Researcher: The target is a bacterial protein of the DUF488 family, or possibly one domain of it. Its sequence is: MANIIYKRVYDLDESDRQRVLVDRLWPRGKSKEELNIIEWAKDITPSTELRQNYHKGKLVYLDFAAAYQRELENNDEAAAFIAKLNELLNNGDVTLTYTSKDVEHSHMPTLRNFIAKKIPR

The starting binder is a nanobody, numbered sequentially rather than by an antibody scheme: QVQLQESGGGLVQPGGSLRLSCAASGTDFGLFDFGWYRQAPGKERELVASIDSEGDTDYAESVEGRFTISRDNVKNTLYLQMNSLKPEDTAMYYCRDEYTRSWGQGTQVTVSS

Where does it sit?

Modeller: On the target's loop from R24 to S31, with W40, K42 and the helical residues K32, E34, R51 and H55 around it. Nothing here is measured in a lab: the structures are predicted, and each effect is judged from them. Every step makes substitutions in the binder and is compared with the parent sequence, the best design so far.

Researcher: Would you expect D58E, in CDR2, to loosen the binder's hold on the target?

Modeller: No, the predicted hold is about the same. D58 only grazes target R28, while the longer glutamate reaches it to form a salt bridge. That brings no clear gain, so the parent sequence stays.

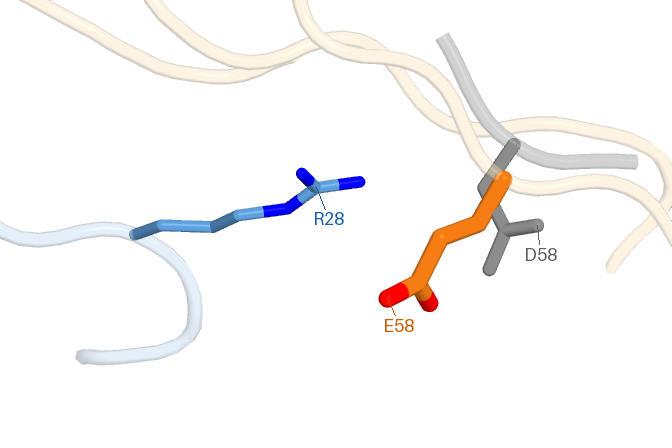
D58E beside target R28, with the old side chain gray, the new one orange and target residues blue. The close-ups each come from a single predicted structure, whose polar contacts are dashed; the discussion ignores those that don't recur across predictions.

Researcher: Is binding diminished in the S53D+Y99D variant?

Modeller: Yes, predicted binding is greatly diminished, and the model cannot place the binder reliably. In the parent sequence, S53 in CDR2 rests on target L25, while Y99 in CDR3 lies against target W26 and K32 and pairs its backbone with K32. Aspartate is a poor partner for nonpolar surfaces, so either substitution could be responsible.

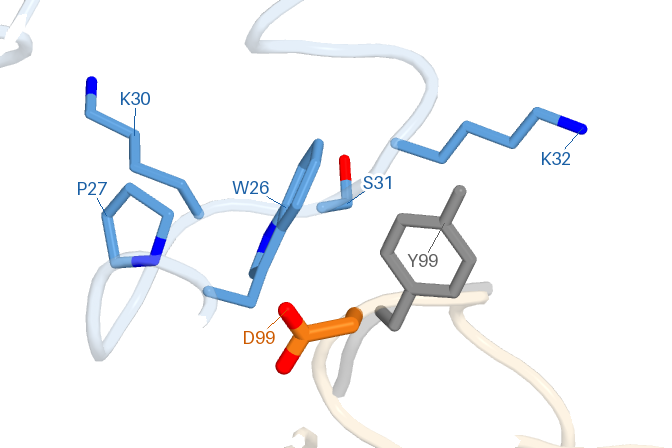
Y99D laid onto the parent sequence's pose, near target W26, P27, K30, S31 and K32.

Researcher: Should I expect Y99L to leave binding intact, or change it?

Modeller: Change it, much for the worse in the prediction, with no dependable pose. Leucine is hydrophobic, but it probably cannot replace tyrosine's broad ring against target W26 and the long side chain of K32.

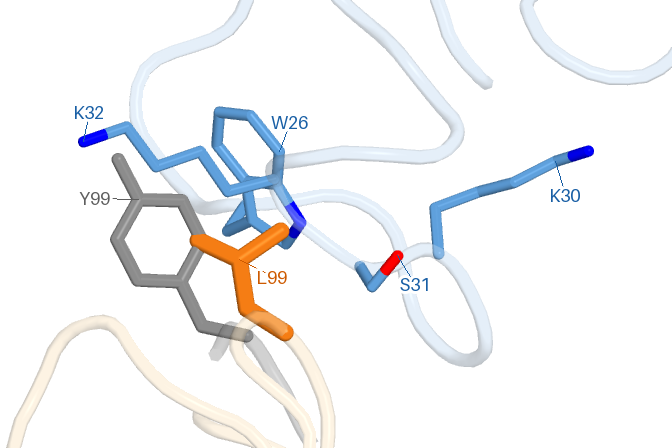
Y99L laid onto the parent sequence's pose, near target W26, K30, S31 and K32.

Researcher: Would you expect D58E+Y99D to loosen the hold?

Modeller: Yes, the modelled hold loosens sharply, and the binder's position becomes uncertain. Since D58E alone is tolerated, the likely cause is Y99D, which takes the ring away from target W26 and K32.

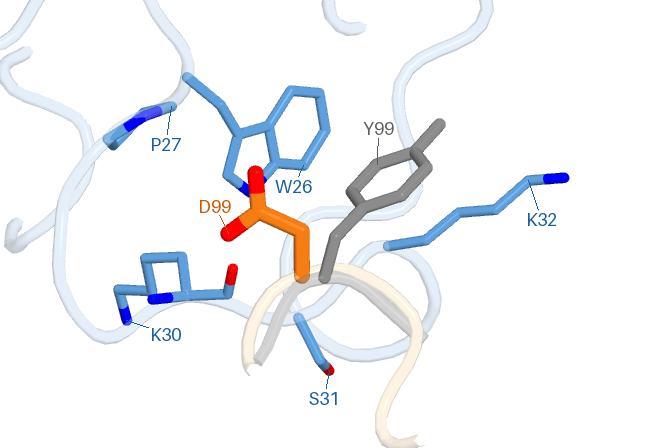
Y99D from this pair, laid onto the parent sequence's pose, with target W26, P27, K30, S31 and K32.

Researcher: Is binding diminished with D33P, in CDR1?

Modeller: No, it is predicted to be about the same. D33 leans on target R28 and hydrogen-bonds to the backbone of G29; proline gives up that bond and sits against target W26 and R28. Binder D56 gains a salt bridge and a backbone hydrogen bond to R28, while binder L31 and S50 lose their hydrogen bonds to W26 and R28, respectively. The trades appear to cancel, and the parent sequence stays.

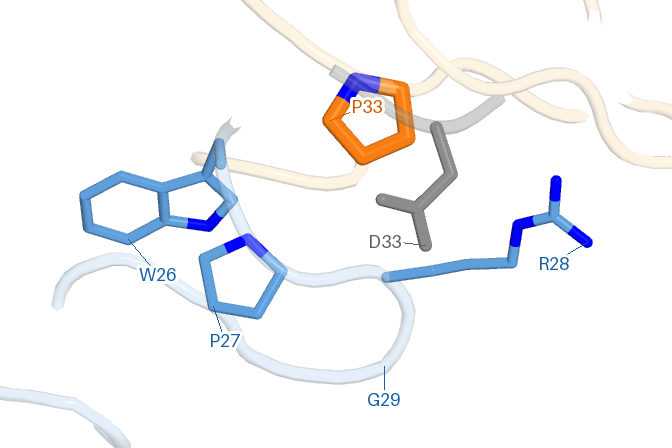
D33P with target W26, P27, R28 and G29.

Researcher: Should R101N, in CDR3, leave binding intact or change it?

Modeller: Change it for the worse, by prediction. R101 lies along target S31 and forms a salt bridge with target E34, whereas the short, neutral asparagine only brushes S31. Binder L31 picks up target K42, but binder S50 loses its hydrogen bond to R28. The missing charge pair plausibly explains the decline.

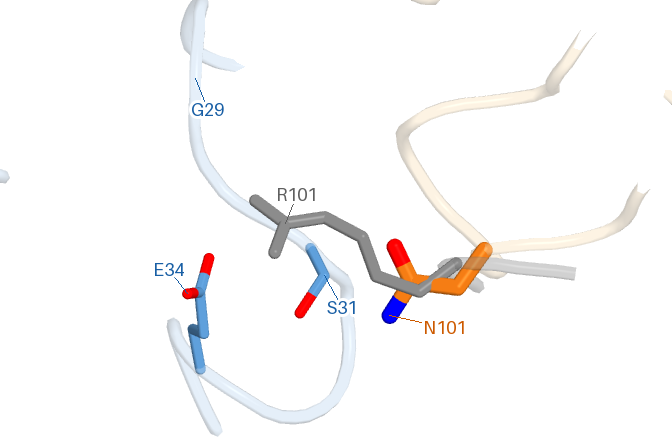
R101N with target G29, S31 and E34.

Researcher: Would you expect S53Y to loosen the hold?

Modeller: Yes, the computed hold is far looser, and no trustworthy pose emerges. Serine fits against target L25, where there may be too little room for an aromatic ring.

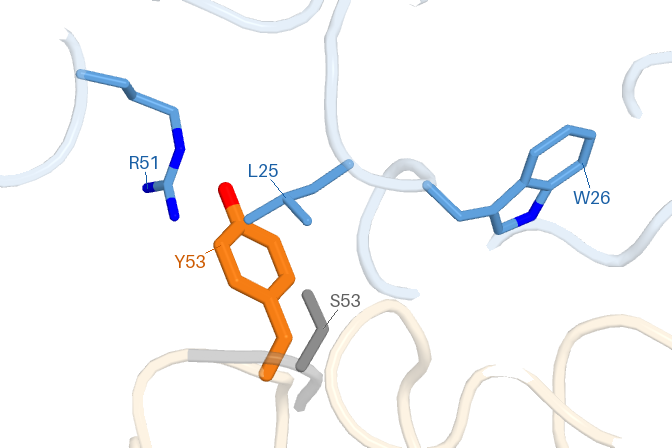
S53Y with target L25, W26 and R51.

Researcher: Is binding diminished in the D56Y+R101S variant?

Modeller: Yes, predicted binding falls steeply, and the binder has no settled placement. D56 in CDR2, which skims target R28, trades its charge for bulk, and serine cannot keep R101's salt bridge to target E34. Their shares of the loss cannot be separated.

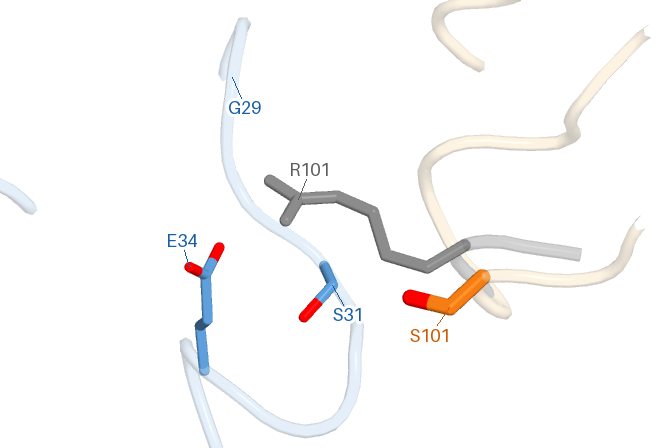
R101S with target G29, S31 and E34.

Researcher: Should I expect S53G to leave binding intact, or change it?

Modeller: Change it for the better, according to the model. Glycine makes less contact with target L25 than serine does, yet binder L31 gains contact with target K42, and binder D56 gains a backbone hydrogen bond to target R28. Removing the side chain may let CDR2 settle more comfortably. This becomes the parent sequence.

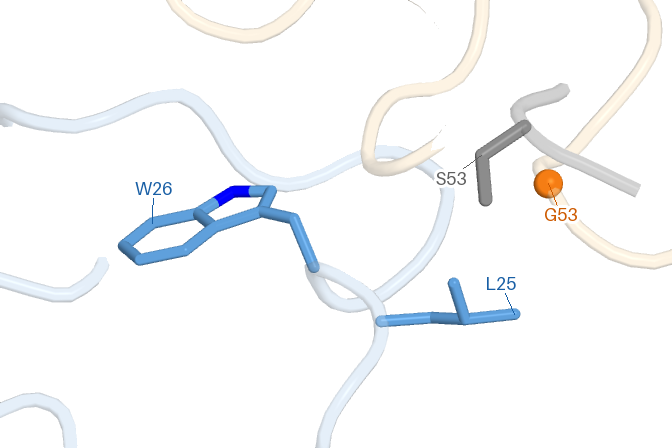
S53G with target L25 and W26.

Researcher: With that parent sequence, would you expect Y99L to loosen the hold?

Modeller: Yes, the predicted hold again loosens drastically, leaving the pose in doubt. Glycine at 53 does not appear to make up for losing the tyrosine's fit against target W26 and K32.

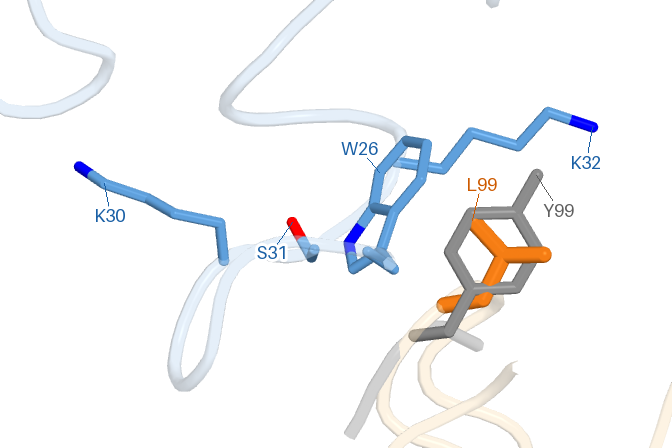
Y99L in the S53G background, with target W26, K30, S31 and K32.

Researcher: Is binding diminished with S50P, in CDR2?

Modeller: Yes, severely so in the model. S50 hydrogen-bonds to target R28, while proline, lacking a hydroxyl, hardly meets it. Binder D52's salt bridge and D56's backbone hydrogen bond to R28 go too, suggesting that the whole arrangement around the arginine is disturbed.

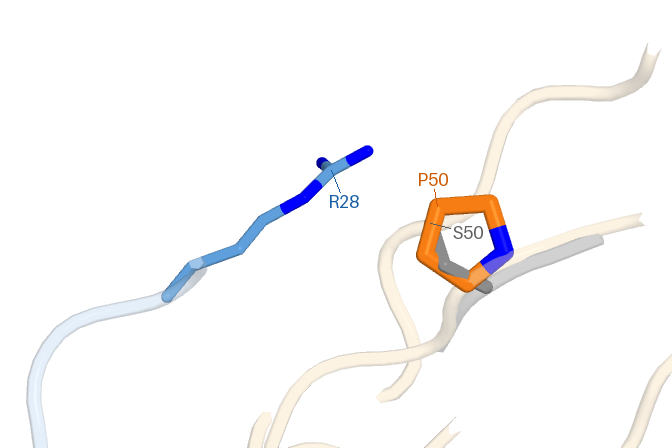
S50P beside target R28.

Researcher: Should F32Y, in CDR1, leave binding intact or change it?

Modeller: It is expected to change it for the worse. Both rings nestle against target W26 and W40, so the contacts do not explain the decline. The added hydroxyl may be unwelcome in this nonpolar spot.

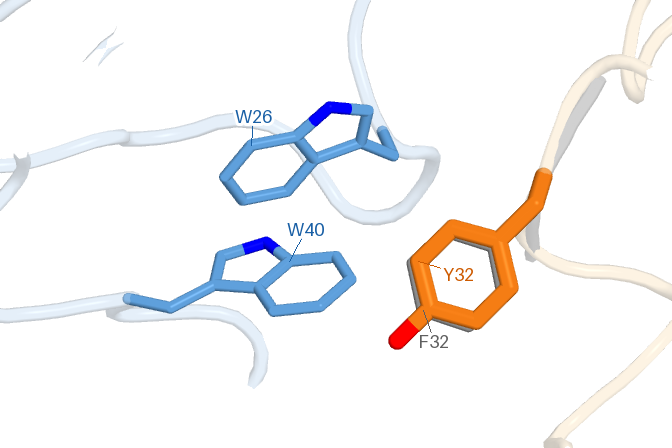
F32Y with target W26 and W40.

Researcher: Would you expect D52Y, in CDR2, to loosen the hold?

Modeller: Yes, the modelled hold is much looser. Tyrosine still lies against target R28 but cannot form aspartate's salt bridge. Binder D33 loses its packing on R28, S50 its hydrogen bond to it, and E54 its salt bridge with target R51. Both a small size and a negative charge may matter here.

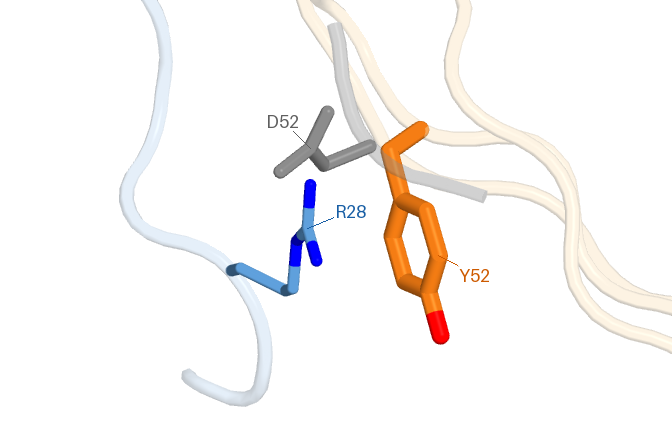
D52Y beside target R28.

Researcher: Is binding diminished with T57R, also in CDR2?

Modeller: No, predicted binding is essentially undiminished. Threonine and arginine alike make only glancing contact with target R28, which may be why the added positive charge is tolerated. The parent sequence stays.

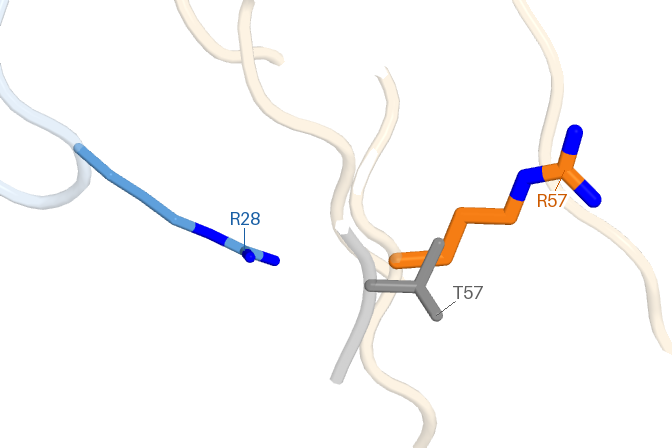
T57R beside target R28.

Researcher: Should I expect F32T+E98T to leave binding intact, or change it?

Modeller: Change it, with a large predicted loss. T32 still touches target W26 and W40, though with a much smaller side chain. In CDR3, E98 skirts target K30 and S31, while T98 rests on target G29. Binder D28 gains contact with target W40 and a salt bridge with K42, and binder L31 meets target L25, but R101's salt bridge to target E34 breaks. The binder seems to shift, and neither substitution can be singled out.

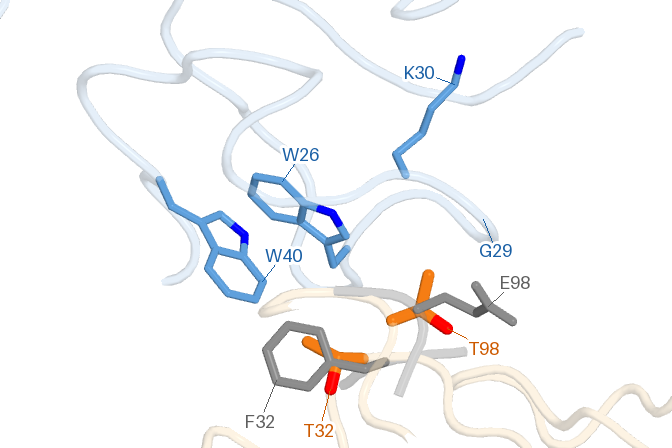
F32T+E98T with target W26, G29, K30 and W40.

Researcher: Would you expect T57P to loosen the hold?

Modeller: No, it is predicted to tighten it. Proline stays at the fringe of target R28, as threonine does, so the contacts offer no explanation. It may stiffen CDR2 in a suitable shape. T57P joins S53G in the parent sequence.

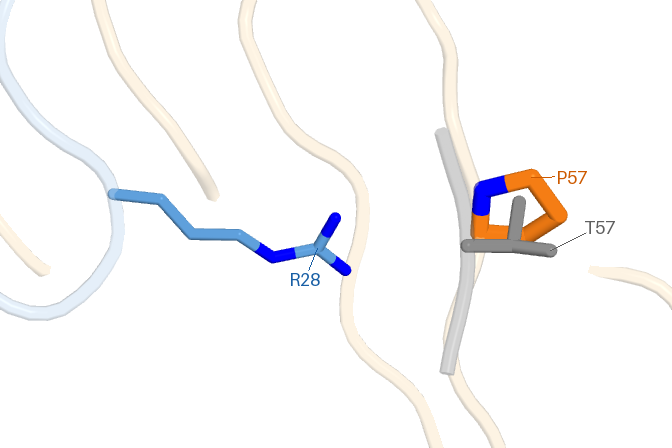
T57P beside target R28.

Researcher: Is binding diminished in the D33N+D58E variant?

Modeller: No, computed binding is enhanced. D33's contacts with target R28 and G29 give way to hydrogen bonds from N33 to the backbone of target W26 and P27; an amide can donate such bonds, unlike a carboxylate. E58 lies against target R28 and forms a salt bridge with it, while binder R101 loses a hydrogen bond to the backbone of target G29. D58E is neutral in the starting binder and D33N has no separate test, so the credit belongs to the pair. Both enter the parent sequence.

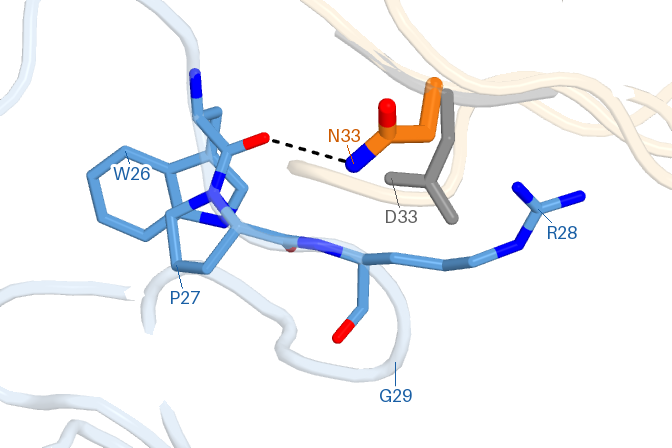
D33N with target W26, P27, R28 and G29.

Researcher: Should D56G leave binding intact, or change it?

Modeller: The prediction is a change for the worse. The backbone hydrogen bond to target R28 survives, so the contacts do not account for it. Losing a negative charge near that arginine, or making the loop floppier, could be the reason.

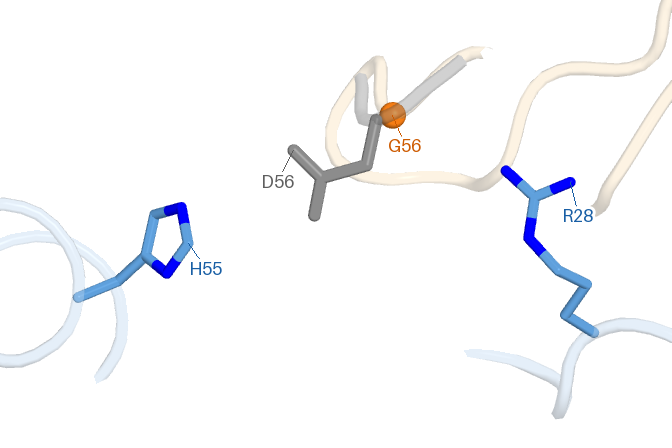
D56G with target R28 and H55.

Researcher: Would you expect G30V+G53I to loosen the hold?

Modeller: Yes, the predicted hold loosens greatly. Both glycines lightly touch target L25. V30, in CDR1, keeps no steady contact with the target, while I53 presses against L25. Binder L31 and S50 lose their backbone hydrogen bonds to target W26 and R28, respectively, and binder E54 loses contact with target H55. Crowding at 53 would agree with S53Y, but V30 may contribute.

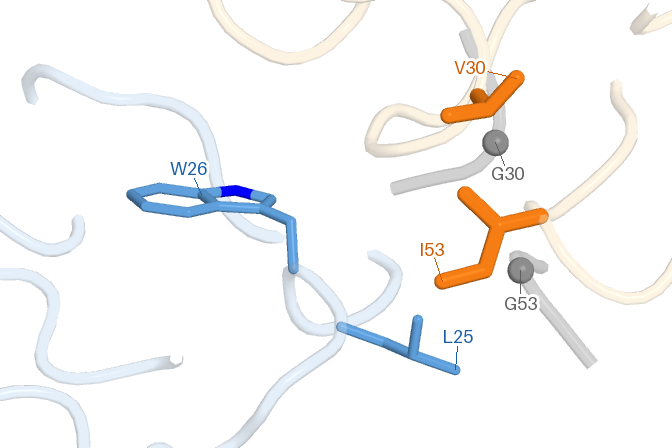
G30V+G53I with target L25 and W26.

Researcher: Which design is best overall?

Modeller: The one carrying D33N+S53G+T57P+D58E, which has a confidently modelled interface and is predicted to bind far better than the start. Its sequence is: QVQLQESGGGLVQPGGSLRLSCAASGTDFGLFNFGWYRQAPGKERELVASIDGEGDPEYAESVEGRFTISRDNVKNTLYLQMNSLKPEDTAMYYCRDEYTRSWGQGTQVTVSS

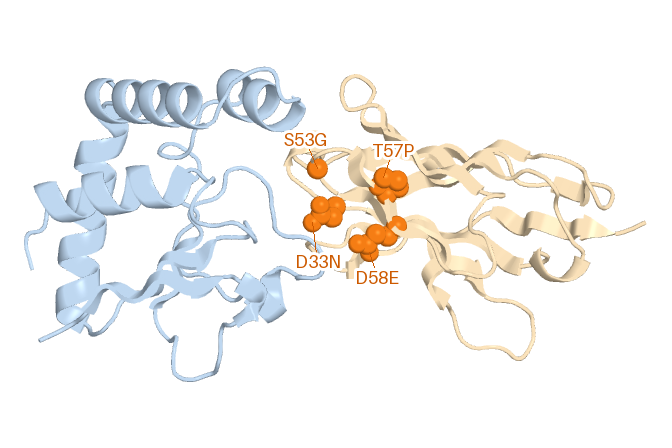
The whole final complex, target pale blue and binder pale orange, with side chains that differ from the start as orange spheres.

Researcher: What does this target want from a binder?

Modeller: The predictions favor surrounding target R28 with polar and acidic groups from CDR2: serine at 50, aspartate at 52 and 56, and glutamate at 58, the last together with asparagine at 33 to bond to the target loop's backbone. They favor aromatic rings against the target's tryptophans: F32 on W26 and W40, and Y99 on W26 and K32. Binder L31 and Y99 also pair backbones with the target, and salt bridges join binder R101 to target E34 and binder E54 to target R51. Within CDR2, glycine at 53 and proline at 57 are preferred, although they hardly contact the target.

The predictions argue against bulk at 52 or 53, proline at 50, glycine at 56, tyrosine at 32, and giving up the ring at 99 or the arginine at 101. Extra contacts alone do not guarantee better predicted binding, especially when the existing hydrogen bonds and salt bridges are lost in exchange.